# Editing a minibinder against a cupin domain

A tryptophan on a β-strand marks this site on a cupin type-2 domain-containing protein from Pseudomonadota. With a nearby tyrosine and methionine, it offers a largely nonpolar surface, while glutamates and histidines add polar character elsewhere in the site. The binder has 68 residues and meets the target with three helices.

Target sequence: MPHDHQRDCVLVKPACTFQGKQGLDYQIGISAQSAGARHIHMQLLTIPPGSKGKAHKHQEHETAIYALRGATGCWYGEALEKHAIVEEGDFFYIPAGMPHLPYNLSAEHEATALIARTDPNEQESVTLLPELDKQMARID

Starting binder: QAAEQWRLIQELNRLYKEAARSPEERKQGARELYALARAAGGDNPEFIRLLREEIEEARRLVERLRRQ

Predicted complex (target, then binder):
Amino acid sequence: MPHDHQRDCVLVKPACTFQGKQGLDYQIGISAQSAGARHIHMQLLTIPPGSKGKAHKHQEHETAIYALRGATGCWYGEALEKHAIVEEGDFFYIPAGMPHLPYNLSAEHEATALIARTDPNEQESVTLLPELDKQMARID
Amino acid sequence: QAAEQWRLIQELNRLYKEAARSPEERKQGARELYALARAAGGDNPEFIRLLREEIEEARRLVERLRRQ
Repeated sequence: MPHDHQRDCVLVKPACTFQGKQGLDYQIGISAQSAGARHIHMQLLTIPPGSKGKAHKHQEHETAIYALRGATGCWYGEALEKHAIVEEGDFFYIPAGMPHLPYNLSAEHEATALIARTDPNEQESVTLLPELDKQMARID
Repeated sequence: QAAEQWRLIQELNRLYKEAARSPEERKQGARELYALARAAGGDNPEFIRLLREEIEEARRLVERLRRQ
């Protein structure tokens, strides 16, 4: 008998919100655990008003972002020396190994985005960069 | 640059909150900061410049309101 290795489509209802290693609120959508994904991961990110994440990178994995609501800034580069504004409706691409730090421009309104990654095990790939966070919090 | 930009954003948000006299003015402050970011087009030095200019204007506004 031929073996049926064909997997089926999976409807995933959003999971509970959790805080990732980089200090941001996520809801997992598509992952190896939720849908049997082999190569992709998709989740919702929420950045609360007046807040920022932690500096981090994803050593081996690309990130694609679609901004659903609000606007965020993102510092990036080896020393966070570069900057992008990701407005509602924009796409933003972050290559593997690129240090970055997203933040919410508004003290009043949350910002939300859809995040896709090339690793179905998202949290395993996060590398925190505390030296860059110390640059942000330096007090003389 | 990132640390300076963040501090300026927080300062401007604080001034907008201090100047706001209604929920609508609170929302307007957020819209103004968004407009500054959009005007800079992702250019960090330009965003810092615009933030500094707007902070000066916001400080003048707060001072005028305190005299009333």

All structures and outcomes here are computed by modelling and comparing complexes, and none is measured. Each variant is compared with the parent sequence, meaning the best design up to that point.

## Arg26Trp

What happens when tryptophan replaces an arginine in the binder's second helix?

Result: The variant underperforms badly in silico. Arg26 lies against target Glu108 and forms a salt bridge with it, whereas the tryptophan variant cannot be placed reliably. Losing the charge and adding a rigid ring may both contribute.

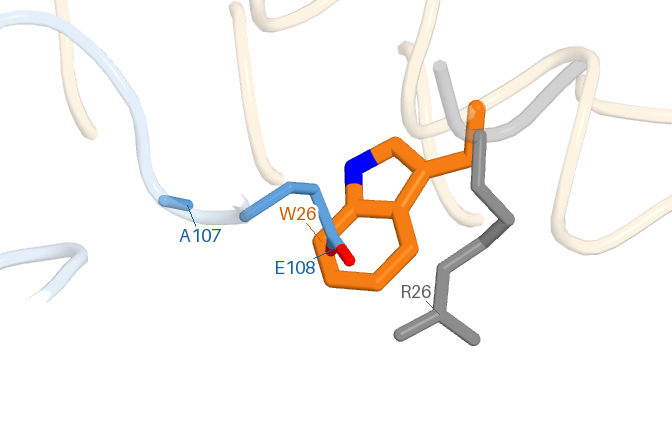
Arg26Trp, overlaid on the parent's pose near target Ala107 and Glu108, with the old side chain gray, the new one orange and target residues blue. In every panel, a dashed line is a polar contact in that particular model; the discussion ignores those that don't recur across predictions.

## Asn44Ile

How does a nonpolar side chain fare at position 44, in the binder's third helix?

Result: By the model, this variant is far more likely to bind, and it becomes the parent sequence. Asn44 touches only target His83, while isoleucine also reaches Lys82. Its branched hydrocarbon probably fits against this strand better than a polar amide does.

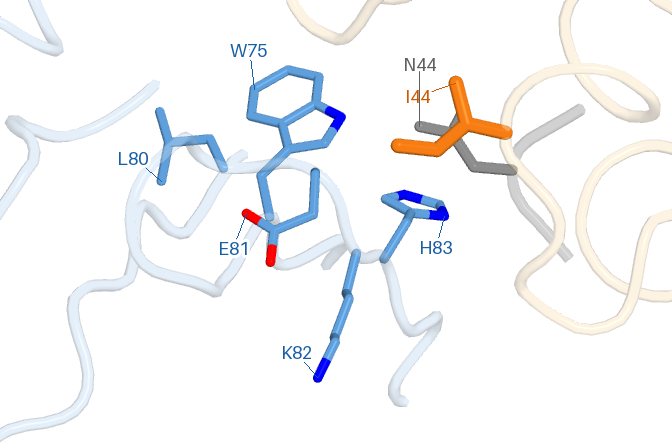
Asn44Ile beside target Glu81, Lys82 and His83.

## Tyr34Leu

What follows from trading a ring in the binder's second helix for leucine?

Result: Leucine outperforms tyrosine in silico and is carried forward. Tyr34 contacts target Ala71, Leu105 and Ser106; Leu34 contacts Glu87 and Leu105. Elsewhere, binder Ile44 gains target Glu81, although binder Asn13 loses a hydrogen bond to the Ala107 backbone and binder Phe47 leaves Leu105. The smaller residue may let the helices settle differently.

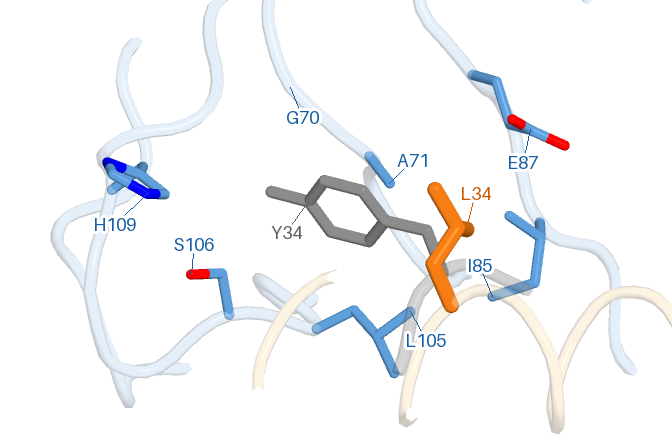
Tyr34Leu among target Ala71, Glu87, Leu105 and Ser106.

## Ala3Tyr

How does tyrosine compare with alanine near the start of the binder's first helix?

Result: Binding becomes far less likely, by the model. Ala3 rests on target Met136, and tyrosine adds Gln135 and Arg138. The added contacts do not explain the decline, but they show that touching more of the target need not help.

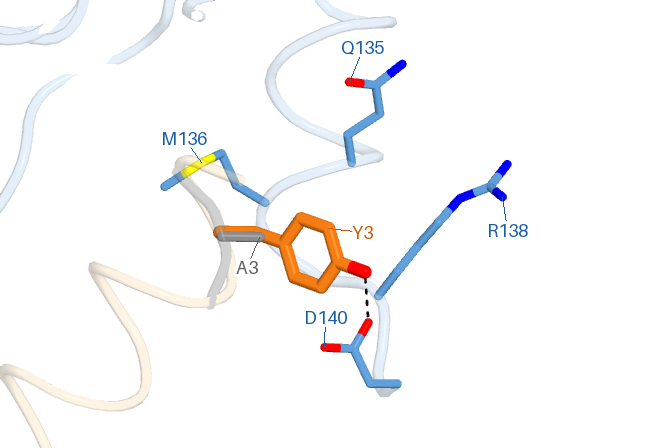
Ala3Tyr near target Gln135, Met136 and Arg138.

## Lys27Asp

Does reversing a charge on the binder's second helix matter?

Result: The variant is about level with the parent sequence in silico and is not kept. Lys27 has no steady partner, while aspartate hydrogen-bonds to target His109. The bond may only repay the cost of taking these groups out of water.

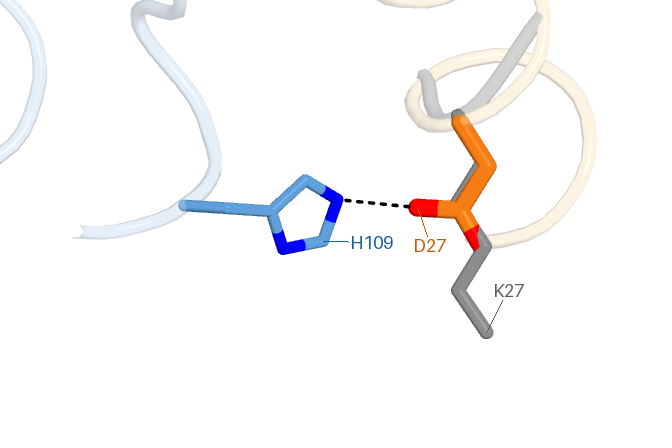
Lys27Asp beside target His109.

## Phe47Trp

What does a larger aromatic ring do in the binder's third helix?

Result: It underperforms in silico. Tryptophan keeps phenylalanine's contact with target His83 and adds Leu105. However, binder Gln5 trades hydrogen bonds to target His83 and Tyr103 for one to Trp75, and binder Ile44 loses target Glu81. The extra bulk appears to disturb its neighbours.

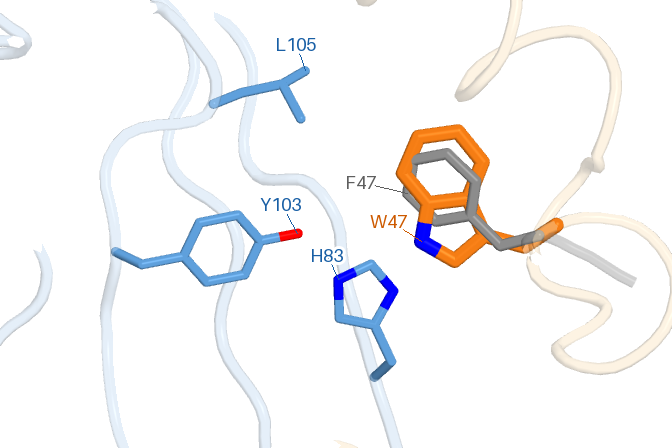
Phe47Trp with target His83, Tyr103 and Leu105.

## Ala2Pro + Asn13Trp

How do proline and tryptophan fare together in the binder's first helix?

Result: The model finds this variant much less likely to bind. Pro2 adds target Leu80 to alanine's contacts. Trp13 spreads over target Gly50 and Leu105 to Ala107, but lacks asparagine's hydrogen bond to the Leu105 backbone, and binder Leu34 also loses Leu105. The missing bond is a plausible cause, though neither edit is tested alone.

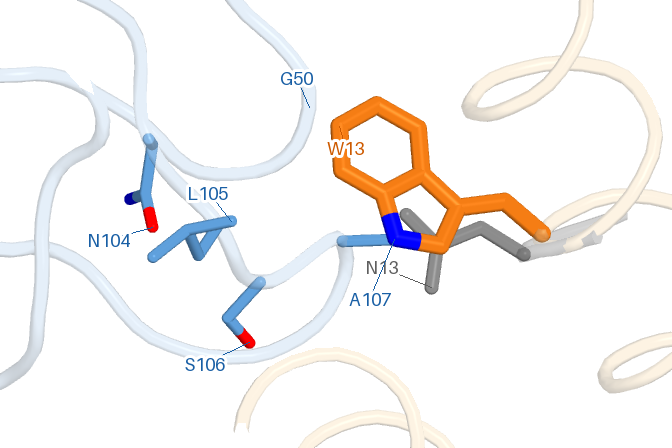
Asn13Trp beside target Gly50, Leu105, Ser106 and Ala107.

## Arg7Tyr + Ile44Tyr

What if the binder's first and third helices each receive a tyrosine?

Result: The pair underperforms by a wide margin in silico. Position 7 loses its contact with target Ile139, and position 44 keeps Glu81 and His83 but loses Lys82. Binder Gln5 also slips off target Trp75. A flat ring may suit the strand less well than isoleucine, but either edit could be responsible.

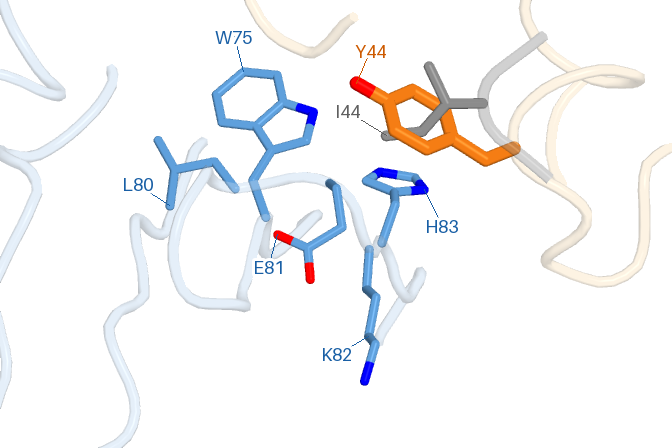
Ile44Tyr against target Glu81, Lys82 and His83.

## Glu4Arg

What does a switch from negative to positive do at binder position 4?

Result: By the model, binding is about as likely as before, so the parent sequence stays. Neither side chain makes a lasting target contact from this spot in the first helix, which probably explains the indifference.

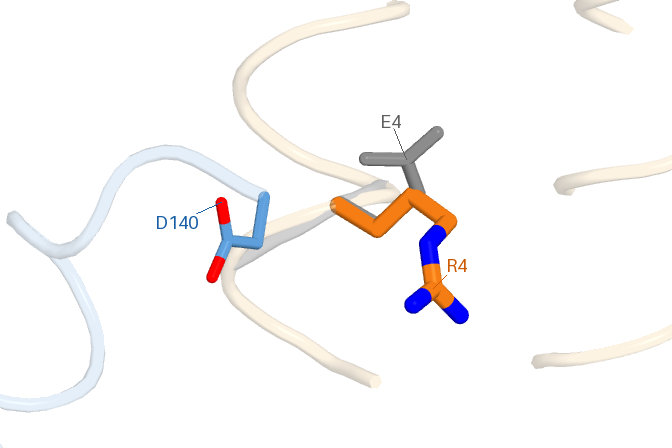
Glu4Arg with target Asp140.

## Gly42Ala

How does the loop before the binder's third helix respond to an added methyl group?

Result: The variant underperforms in silico. Both residues only graze target His83, and binder Gln5 gains a hydrogen bond to target Trp75, so the contacts offer no clear cause. The loop may need a backbone shape that glycine adopts more easily.

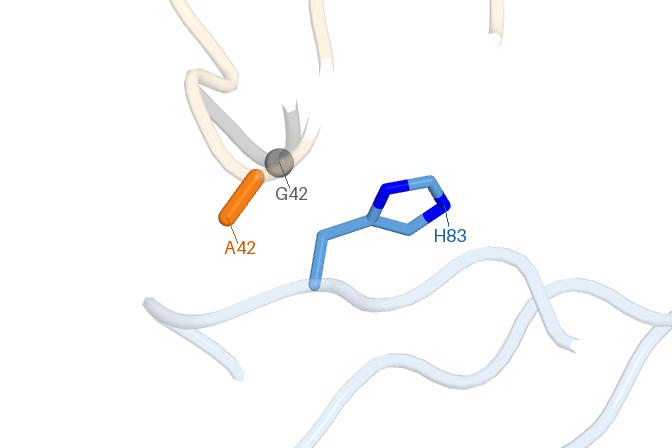
Gly42Ala near target His83.

## Gln5Ser + Lys27Thr

What comes of placing small hydroxyl side chains in the binder's first two helices?

Result: The variant roughly ties in silico and is set aside. Gln5 lies against target Trp75 and His83 and hydrogen-bonds to His83 and Tyr103; serine bonds to Trp75 instead. Thr27 gains a contact with target His109. The edits may each be neutral, or they may cancel.

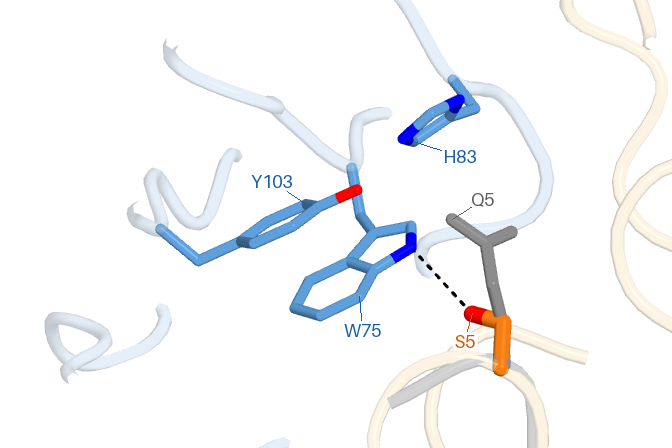
Gln5Ser among target Trp75, His83 and Tyr103.

## Ala2Met + Ala3Ile

How do larger hydrophobic residues compare with two alanines at the binder's amino end?

Result: They make binding far less likely, by the model. Met2 keeps target Trp75 but exchanges Met136 for Leu80, while Ile3 keeps Met136 and adds Gln135. Together with Ala3Tyr, this suggests that the helix tip sits best with small residues, though the pair's effects cannot be separated.

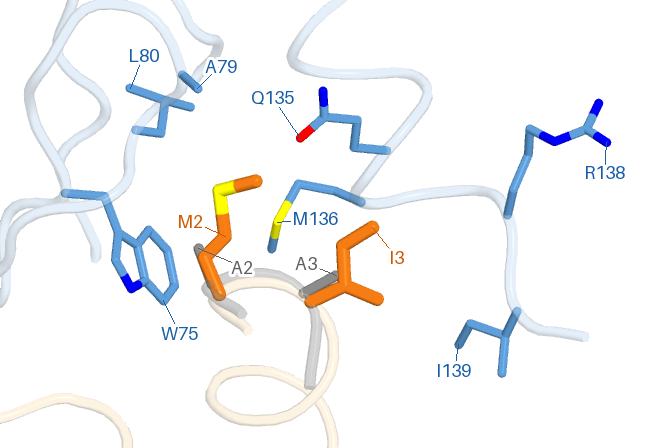
Ala2Met + Ala3Ile near target Trp75, Leu80, Gln135 and Met136.

## Arg7Gln

What changes when a neutral amide replaces arginine in the binder's first helix?

Result: Performance in silico is essentially unchanged, and arginine stays. Arg7 touches target Ile139, whereas glutamine merely brushes Arg138. Neither the charge nor the Ile139 contact seems essential.

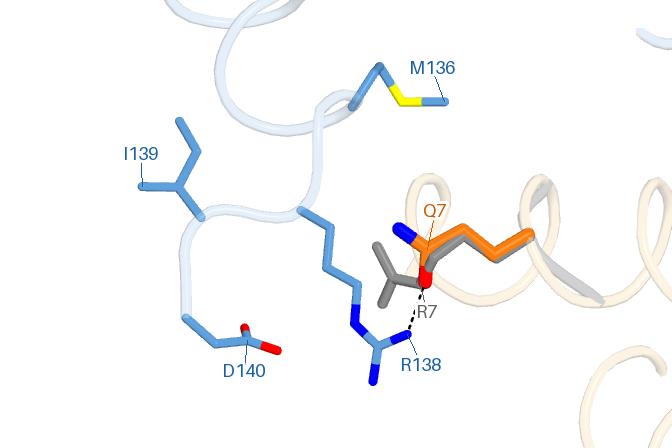
Arg7Gln near target Arg138 and Ile139.

## Asn13Leu + Leu34Ile

What happens when two binder residues that meet target Leu105 change together?

Result: This variant falls far behind in silico, and the model finds no dependable arrangement for it. Leucine's side chain cannot make Asn13's hydrogen bond to the target backbone. Isoleucine branches closer to the helix than Leu34 and may fit differently against target Glu87 and Leu105. Either change could account for the drop.

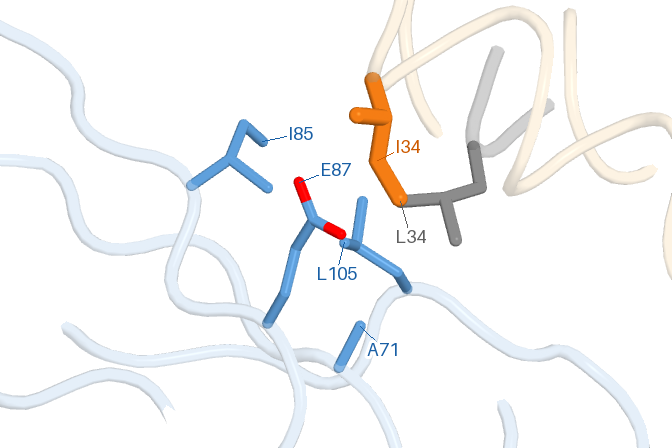
Leu34Ile with target Ala71, Ile85, Glu87 and Leu105.

## Trp6Gln

How does glutamine fare in place of the tryptophan in the binder's first helix?

Result: The variant is much less likely to bind, by the model, and its position on the target is uncertain. Trp6 spans target Gly50, Ser51, Lys52, Trp75, Tyr103 and Met136, linking a loop, strands and a helix. A smaller, polar side chain presumably cannot fill that space.

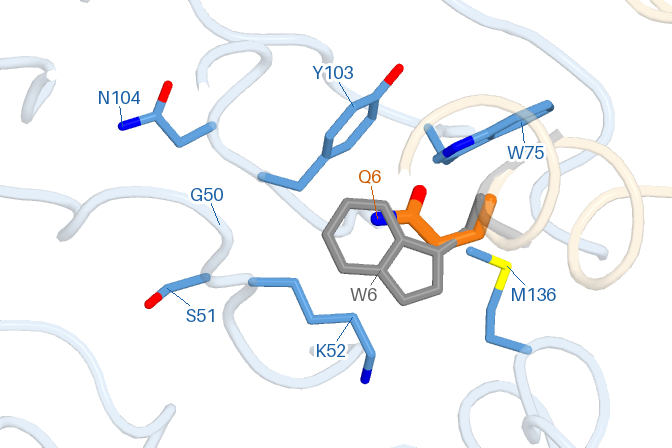
Trp6Gln among target Lys52, Trp75, Tyr103 and Met136.

## Ile9Met + Lys27Ile

What do methionine in the binder's first helix and isoleucine in its second do together?

Result: They underperform the parent sequence in silico. Met9 retains target Tyr103 and Leu105, and Ile27 hardly reaches His109. Binder Gln5 swaps its hydrogen bond from target His83 to Trp75, and binder Ala30 gains target Glu108. Meanwhile binder Asn13 loses its backbone bond and Leu34 loses target Glu87. These indirect losses may explain the decline, whichever edit causes them.

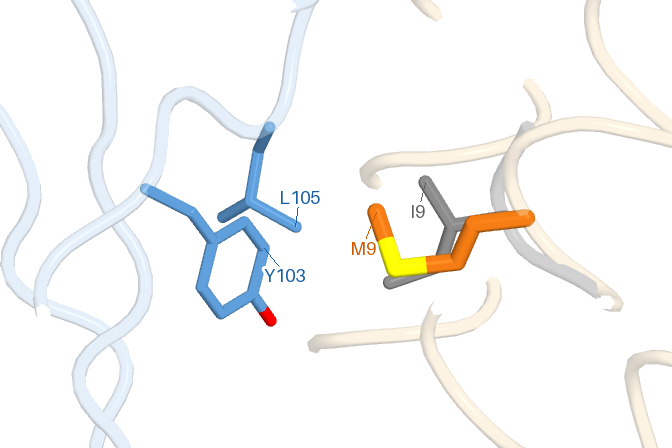
Ile9Met beside target Tyr103 and Leu105.

## Arg26Lys

Does it matter which positive residue occupies binder position 26?

Result: The model rates the two about equally likely to bind, and arginine is retained. Lysine still lies against target Glu108, though without the salt bridge. Given the tryptophan outcome, a flexible, positive side chain may matter more than the bridge itself.

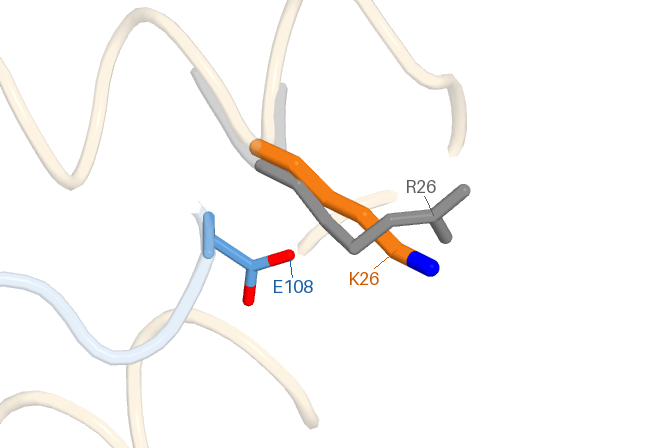
Arg26Lys beside target Glu108.

## Ala30Asp + Glu53Ala

What if the binder's second helix gains an acid while its third loses one?

Result: The variant outperforms in silico and becomes the parent sequence. Ala30 only grazes target Ser106, but aspartate hydrogen-bonds to both Ser106 and His109. Position 53 has no steady target contact before or after. A short carboxylate plausibly suits this polar loop, although the gain belongs to the pair.

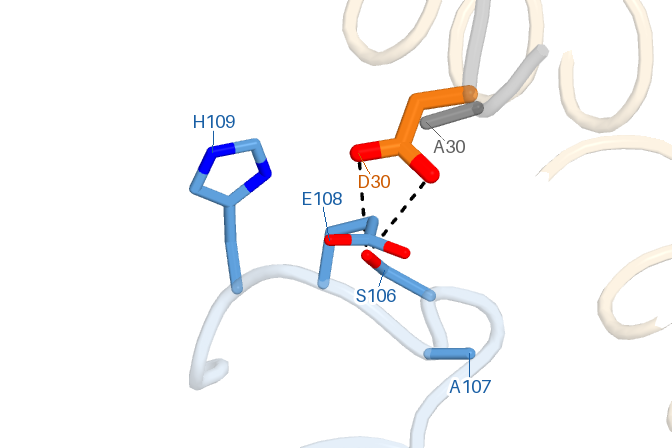
Ala30Asp near target Ser106 and His109.

## Lys27Asp + Arg38Lys

How does aspartate at binder position 27 fare alongside a lysine farther along the same helix?

Result: Binding is more likely, by the model, and both edits are kept. Asp27 gains a hydrogen bond to target His109, while binder Asp30 gives up its own. Lys38 preserves arginine's contact and salt bridge with target Glu87. Lys27Asp alone makes little difference in an earlier parent sequence, so the gain may come from Lys38, the changed surroundings or both.

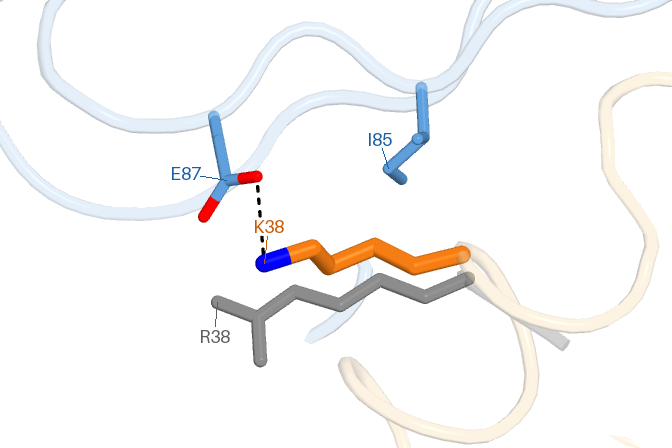
Arg38Lys with target Ile85 and Glu87.

## Lys27Asp + Ala30Asp + Tyr34Leu + Arg38Lys + Asn44Ile + Glu53Ala

The best design overall carries these six edits. It far outperforms the starting binder in silico, and its interface is predicted with confidence.

Final binder: QAAEQWRLIQELNRLYKEAARSPEERDQGDRELLALAKAAGGDIPEFIRLLRAEIEEARRLVERLRRQ

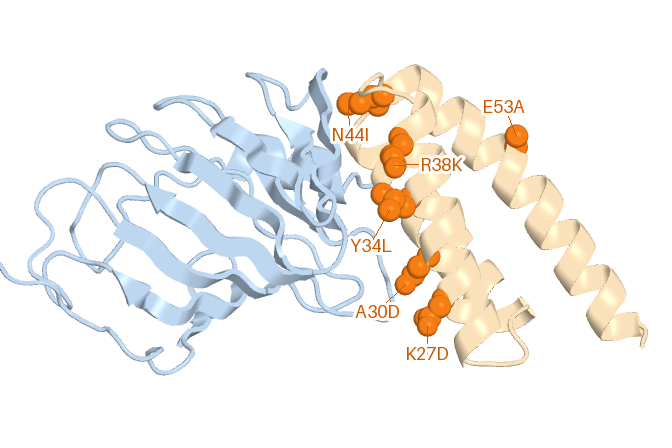
The whole final complex, with the target pale blue, the binder pale orange and side chains that differ from the start as orange spheres.

## What does this target want from a binder?

On the binder's first helix, the predictions favor a large aromatic residue, Trp6, against target Trp75, Tyr103 and Met136, with small alanines at positions 2 and 3. They also favor keeping nonpolar Ile9 on target Tyr103 and the Asn13 amide bonded to the Leu105 backbone. The evidence for positions 2, 9 and 13 comes only from paired edits.

On the second helix, they favor flexible positive residues at 26 and 38, facing target Glu108 and Glu87, and leucine at 34 against Leu105. Aspartates at 27 and 30, each adopted with another edit, supply hydrogen bonds to target His109 and Ser106. On the third helix, Ile44 and Phe47 provide the preferred nonpolar cover around target His83.

The predictions argue against bulk at the binder's amino end, tryptophan at 26 or 47, glutamine at 6 and alanine in place of the loop's Gly42. Several larger side chains touch more of the target yet underperform in silico, so a new contact is best judged alongside what happens to the rest of the interface.